The chemical problem at this site was one of mixed character. The target, an ArsR family transcriptional regulator from unclassified Candidatus Omnitrophota, presented hydrophobic side chains among charged groups and loop backbone. A binder had to cover the greasy parts while giving nearby polar atoms partners in place of water. All structures and binding outcomes here came from computational prediction, and none was measured.

Target sequence: MIKRNIFVKIKNDPVLLKIVKFFHENPSCIDSAENISKWIGEELKTVRKKLDYLVKKKVINKDKTYLAEAYSYTQDKELMEKIARFMEGLQNE

The starting design, an 86-residue minibinder: QSEAEILIRREAVEEFLRLAEEFRRAVANGTDREIYDVLNRLIKAAFPVARRAEEAGTFSPDEIEVIAEAKGYIKYQDALSERMRQ

A model of the two together, with the target as the first chain:
């Protein structure tokens, strides 16, 4: 049985891929789902759902305080490296 | 609240203030990309300030000011982002 991994799902989901690419290119980013949806050109309702999926998978952090609700990139260096290799692999295909 | 908690909260405020200085320099001397990168770090630094004060159930005057400034920086981020997307 072949074990599925998160990168197969990201590769096959255009919105997930756009979100991951955005954070890979902007690793210091912290922003609302609304602004992320504007950056990547996708519908807010869809982007929010995909962001919450990525939070569950620990690719994205979600922070909610009196200040705001916002999403930021993982600080796990090994995961960041795996994502970078994944993104590089897509360019070479 | 404990001495350790007071110090952690103070350190969070100090980190935000250091980034605010870096942001002002980036605005004066930087490209939109440089400003955007510093601005994101600055806004991110405000979240620990807000979170710890909420957990403590109190906000110091300095923390109130950080939150107010950070809301302004979020609006700045919106405007800058729109400019960069064009």
């Amino acid at each position: 049985m072949i074990k599925r991994n998160i990168f197969v799902k990201i590769k096959n989901d255009p919105v997930l891929l756009k979100i991951v690419k955005f954070f890979h290119e902007n690793p210091s980013c912290i922003d609302s789902a609304e602004n992320i949806s504007k950056w990547i050109g996708e519908e807010l309702k869809t982007v929010r759902k995909k962001l919450d999926y990525l939070v569950k998978k620990k690719v994205i952090n979600k922070d909610k305080t009196y200040l705001a609700e916002a999403y930021s990139y993982t600080q796990d260096k090994e995961l960041m490296e795996k994502i970078a290799r994944f993104m590089e692999g897509l360019q070479n295909e | 609240q404990s001495e350790a908690e007071i110090l952690i909260r103070r350190e969070a405020v100090e980190e935000f203030l250091r980034l605010a200085e870096e942001f002002r320099r980036a605005v004066a001397n930087g490209t939109d990309r440089e400003i955007y990168d510093v601005l994101n770090r600055l806004i991110k630094a405000a979240f620990p300030v807000a979170r710890r004060a909420e957990e403590a159930g109190t906000f110091s005057p300095d923390e109130i000011e950080v939150i107010a400034e950070a809301k302004g920086y979020i609006k700045y981020q919106d405007a800058l982002s729109e400019r960069m997307r064009q």

The binder faced the target with helices 2 and 3. Each trial changed binder residues in the working design, the best so far, and was compared with it.

## Trial 1: Q77K

Q77K, on helix 3, was predicted to improve binding. The glutamine had hydrogen-bonded to the backbone of target I30. Lysine kept that bond and added a salt bridge to target D31, so charge pairing was the likely benefit. Binder R33 and N40 also gained hydrogen bonds to the target backbone. K77 entered the working design.

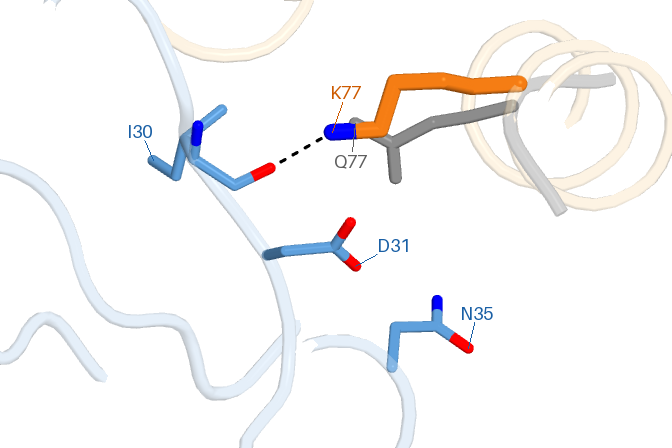
Q77K near target I30, D31 and N35, with the old side chain gray, the new one orange and target residues blue. Dashes in these pictures mark polar contacts in a single prediction; the text follows the consensus of the predictions, so the two can differ.

## Trial 2: I43T, K44R, A46E, K77E

Combining I43T, K44R and A46E on helix 2 with K77E was predicted to be strongly deleterious. No reliable pose emerged. Binder I43 and K44 had rested against target I30, and A46 had grazed target L67. Placing glutamate beside target D31 plausibly caused repulsion, although any of the changes could have contributed.

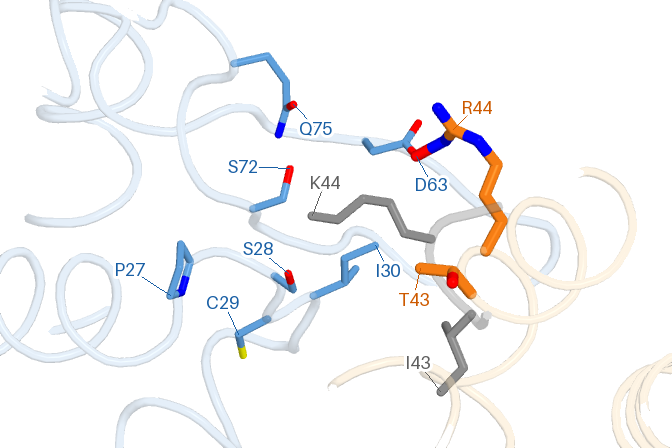
K44R and I43T with target S28, C29 and I30.

## Trial 3: R33L, Y36W, N40H, S81T

R33L, Y36W and N40H on helix 2, with S81T on helix 3, were predicted to impair binding severely. Leucine lost R33's hydrogen bonds to target E25 and N26, and position 36 moved from target W39 to N26. T81 still met target W39, but positions 40 and 77 both lost their bonds to the target I30 backbone. These polar losses may have been the cost.

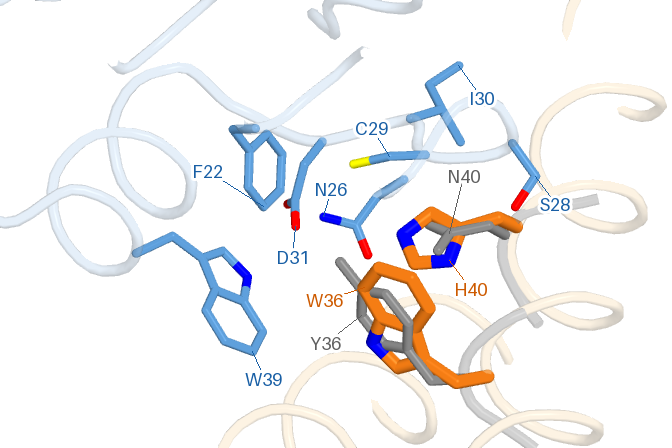
N40H and Y36W with target N26, C29, I30 and W39.

## Trial 4: D37G, R51K, K71R, K77I

The prediction for D37G and R51K on helix 2, plus K71R and K77I on helix 3, was sharply deleterious. The binder could not be placed with confidence. Isoleucine could not replace K77's salt bridge, and glycine tends to weaken helices. The other changes preserved charge, at R51, the partner of target D63, and K71, beside target L67.

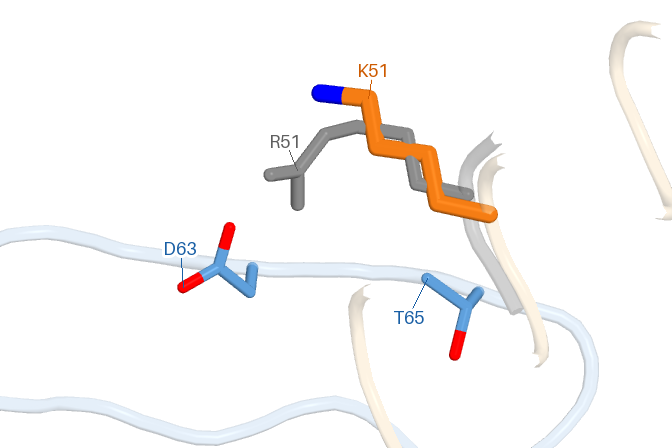
R51K with target D63 and T65.

## Trial 5: F59P

F59P, in a binder loop, was predicted to be neutral. Phenylalanine had made no consistent target contact and proline only brushed target Y66, suggesting that little depended on this position. The change was not kept.

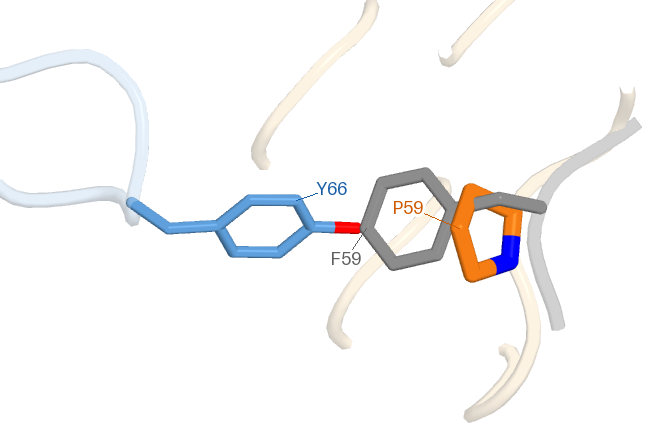
F59P beside target Y66.

## Trial 6: Y36W, I43L

Y36W and I43L, both on helix 2, were predicted to be beneficial. Tyrosine had packed against target W39; the larger tryptophan reached target N26 and C29 as well. Leucine made less contact with target I30 than isoleucine had. The broader ring was the likelier source of the gain, though it was not tested alone and had not rescued trial 3. Both changes were carried forward.

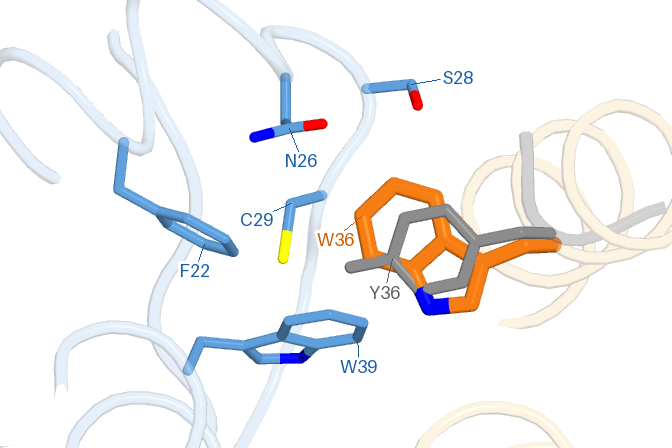
Y36W with target F22, N26, C29 and W39.

## Trial 7: W36L, A46L

A large impairment of binding was predicted for W36L with A46L, on helix 2. L36 only skimmed target W39, giving up the tryptophan's wider coverage, while L46 came no more firmly against target L67 than alanine had. Binder N40 lost its backbone hydrogen bond too. Hydrophobicity alone seemed insufficient at position 36.

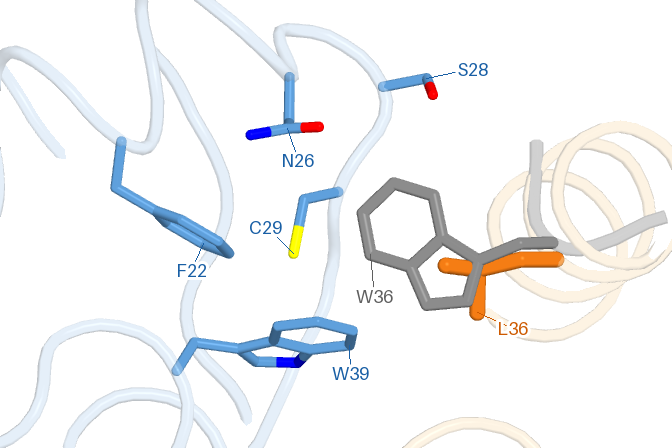
W36L with target N26, C29 and W39.

## Trial 8: K44H, P48R, A50V, R52Y

Together, K44H, P48R, A50V and R52Y on helix 2 were predicted to improve binding. Histidine kept the lysine's contacts with target S28 and I30 but lost a backbone bond to target P27. Valine, like alanine, lay against target T65, and positions 48 and 52 had no stable target contact before or after. The contacts did not explain the gain; removing a proline may have steadied the helix. All four joined the working design.

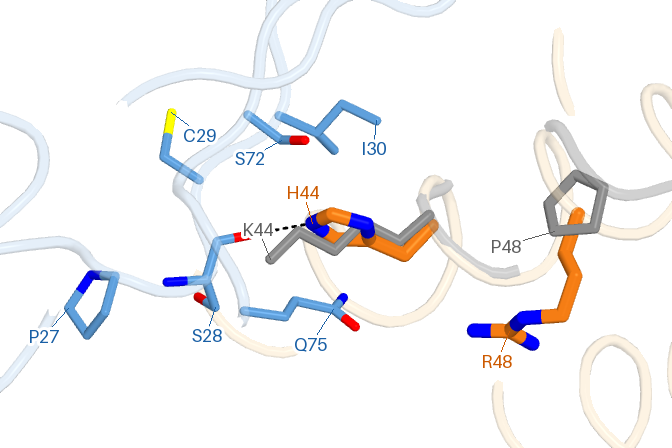
K44H and P48R with target P27, S28 and I30.

## Trial 9: F47W, R51H, K71Q, R85K

F47W and R51H on helix 2, with K71Q and R85K on helix 3, were predicted to be deleterious. Tryptophan retained F47's packing across target I30, D63, T65, L67, A68 and A70, adding a bond to the D63 backbone. However, H51 lost the salt bridge to target D63, K85 no longer reached target W39, and Q71 remained peripheral. The losses may have outweighed the new bond.

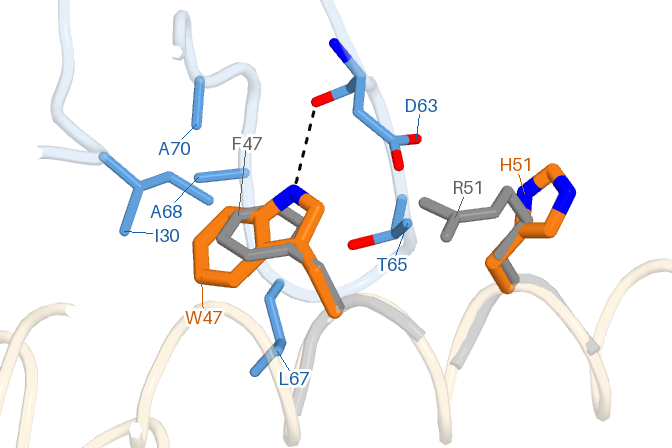
F47W and R51H with target I30, D63, T65 and L67.

## Trial 10: N40G, D78N, S81H, R85I

Binding was predicted to be greatly impaired by N40G on helix 2 with D78N, S81H and R85I on helix 3. The model found no trustworthy arrangement. Glycine removed the side chain that had bonded to the target I30 backbone, and the other changes altered residues facing target N35, K38 and W39. Any relief of the repulsion between binder D78 and target D31 was apparently insufficient.

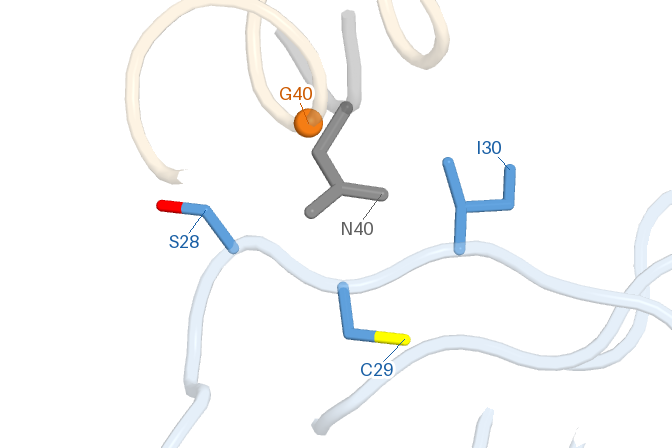
N40G with target S28, C29 and I30.

## Trial 11: E54T, A70I, K77H, S81I

E54T on helix 2, alongside A70I, K77H and S81I on helix 3, was predicted to be highly deleterious. The shorter threonine lost E54's contacts with target T65 and Y66. H77 touched target D31 without the lysine's salt bridge or backbone bond. I70 stayed on target L67 and I81 reached target N35 as well as W39, but added bulk seemed a poor exchange for polar partners.

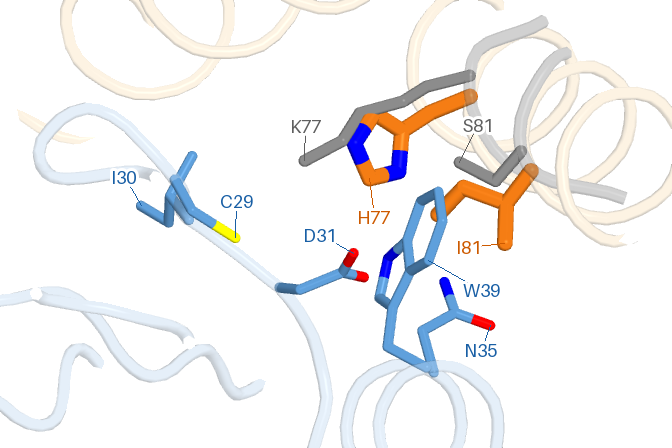
K77H and S81I with target I30, D31, N35 and W39.

## Trial 12: W36T, A70M

W36T on helix 2 and A70M on helix 3 were predicted to impair binding markedly. By then, W36 had covered target F22, N26, C29 and W39; threonine held none of them. Methionine met target L67 as alanine had, but binder F47 and I74 lost contact with it. As in trial 7, shrinking position 36 was a plausible cause, though not an isolated one.

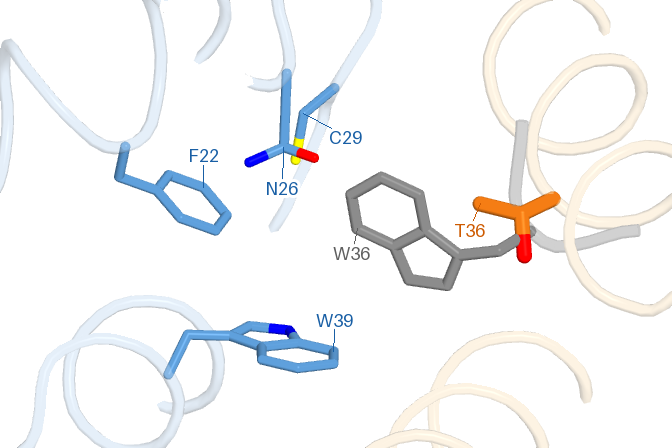
W36T with target F22, N26, C29 and W39.

## Trial 13: F47Q, V50F

For F47Q with V50F, on helix 2, the predicted effect was deleterious. Glutamine hydrogen-bonded to target D63 but left target I30, L67, A68 and A70. Position 50 shifted from target T65 to Y66, and binder E54 lost its bond to the Y66 backbone. Either a polar residue on a largely hydrophobic patch or crowding by the new ring could have been responsible.

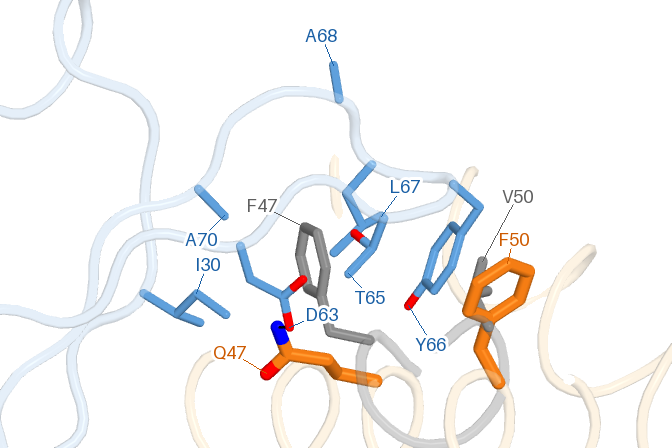
F47Q and V50F with target I30, D63, T65 and Y66.

## Trial 14: F47I

On its own, F47I on helix 2 was predicted to be neutral. Isoleucine retained only target I30 and D63 from the phenylalanine's footprint, while binder V50 gained contact with target Y66. An aromatic ring thus appeared dispensable here. The working design kept F47.

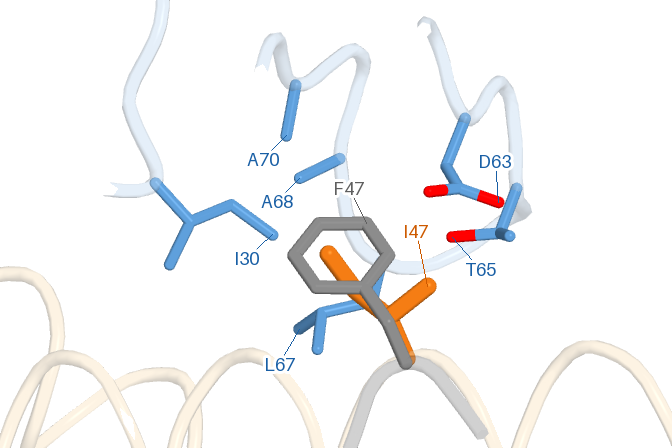
F47I with target I30, D63 and L67.

## Trial 15: V50A

Reverting helix 2 with V50A was predicted to leave binding essentially unchanged. Both side chains packed against target T65, which suggested that valine had contributed little to the gain in trial 8. V50 stayed.

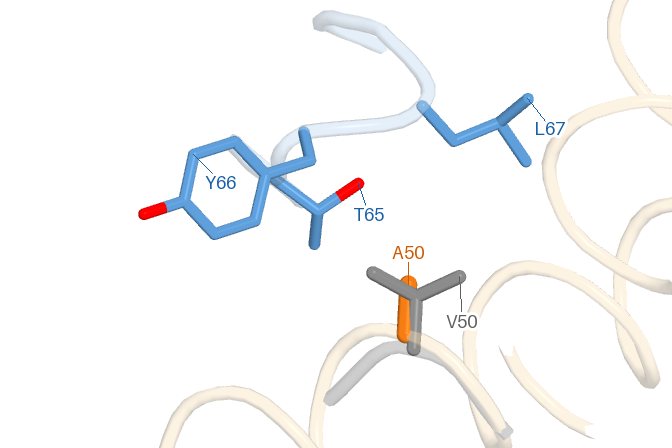
V50A with target T65, Y66 and L67.

## Trial 16: F59Y

The loop change F59Y was predicted to be neutral. In this working design F59 had lain against target Y66, which tyrosine touched only lightly. As with proline, the position seemed tolerant, and F59 was retained.

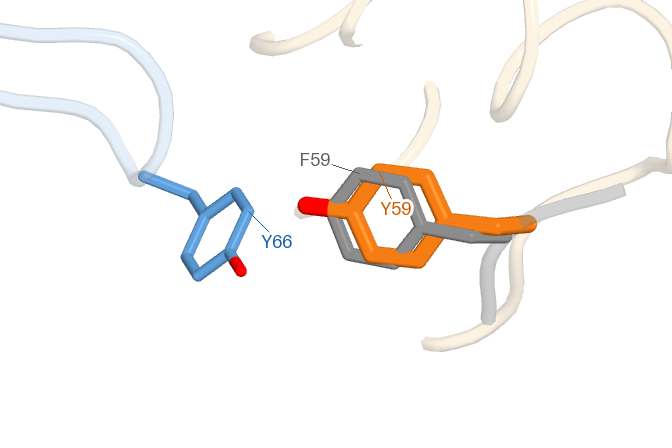
F59Y beside target Y66.

## Trial 17: S81V

S81V, on helix 3, was predicted to be strongly deleterious. Valine still packed against target W39, as serine had, but binder W36 lost target F22, N26 and C29. The branched side chain may have disturbed the fit around W39. That reading also suited the threonine, histidine and isoleucine variants, all larger than serine, although those had come with other changes.

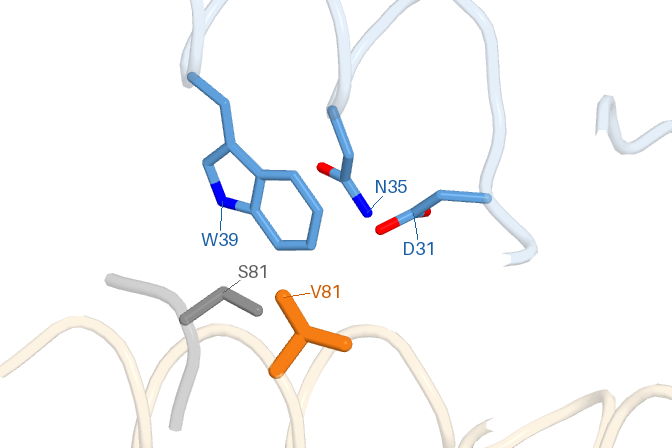
S81V with target D31, N35 and W39.

## Trial 18: R33K, L43Y, A70K, K71L

R33K and L43Y on helix 2, with A70K and K71L on helix 3, were predicted to impair binding heavily. No dependable pose remained to inspect. R33 had bonded to target N26, L43 had grazed target I30, and binder A70 and K71 had bordered target L67. Bulk at 43 or charge at 70 could have hindered close approach.

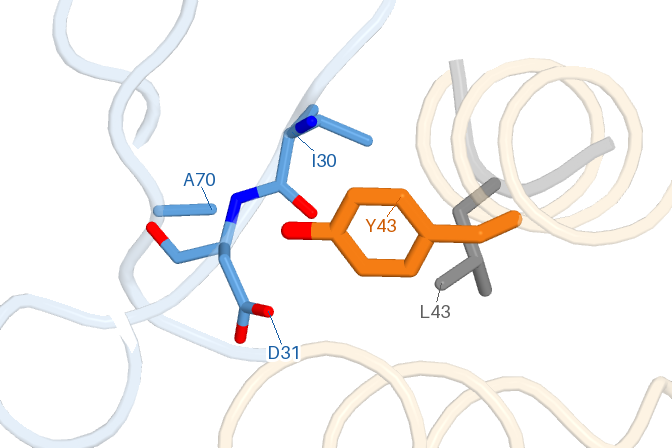
L43Y, laid onto the earlier design's pose, with target I30, D31 and A70.

## Trial 19: F47W, K77R

Pairing F47W on helix 2 with K77R on helix 3 was predicted to be deleterious. W47 again kept the old packing and bonded to the target D63 backbone, and arginine preserved the lysine's links to target I30 and D31. Elsewhere, binder W36 lost target C29, N40 lost its backbone bond, and I74 lost target L67. The larger side chains may have displaced these other contacts.

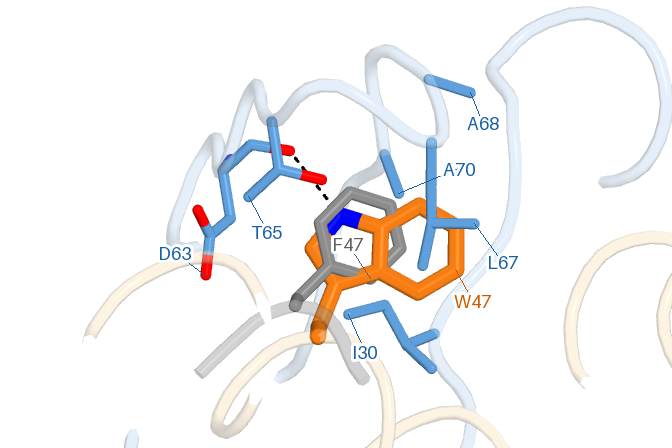
F47W with target I30, D63, T65 and L67.

## What the predictions favored

The best design came from trial 8 and was predicted to bind far better than the start, with a confidently modelled interface. It carried Y36W, I43L, K44H, P48R, A50V, R52Y and Q77K.

Final sequence: QSEAEILIRREAVEEFLRLAEEFRRAVANGTDREIWDVLNRLLHAAFRVVRYAEEAGTFSPDEIEVIAEAKGYIKYKDALSERMRQ

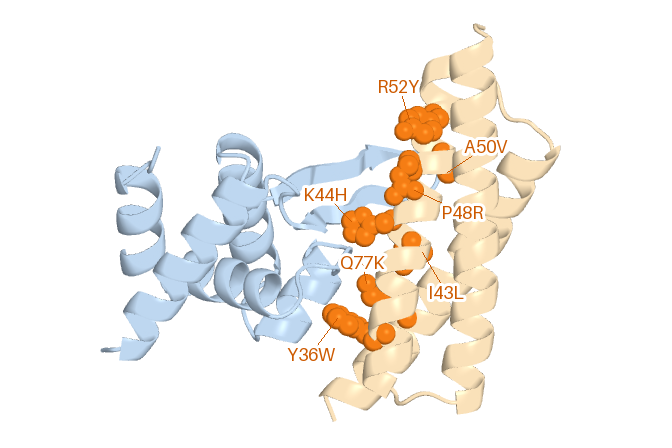
The final complex, with the target pale blue, the binder pale orange and side chains that differ from the start as orange spheres.

The predictions favored lysine at binder position 77, pairing with target D31 and the I30 backbone, and a broad aromatic at 36, spanning target F22, N26, C29 and W39. Position 81 suited a small serine against target W39. At 47, either phenylalanine or isoleucine served beside target I30; alanine or valine sufficed at 50, and loop position 59 was permissive.

The best design also kept polar links from binder R33, N40, H44, R51 and E54 to target N26, I30, S28, D63 and Y66, respectively, and packed binder A70 and I74 against target L67. Their individual worth was never isolated.

The clearest thing to avoid was branched bulk at 81. With less certainty, because the changes came in groups, the predictions also disfavored shrinking 36, replacing K77, enlarging 70, and placing tryptophan or glutamine at 47.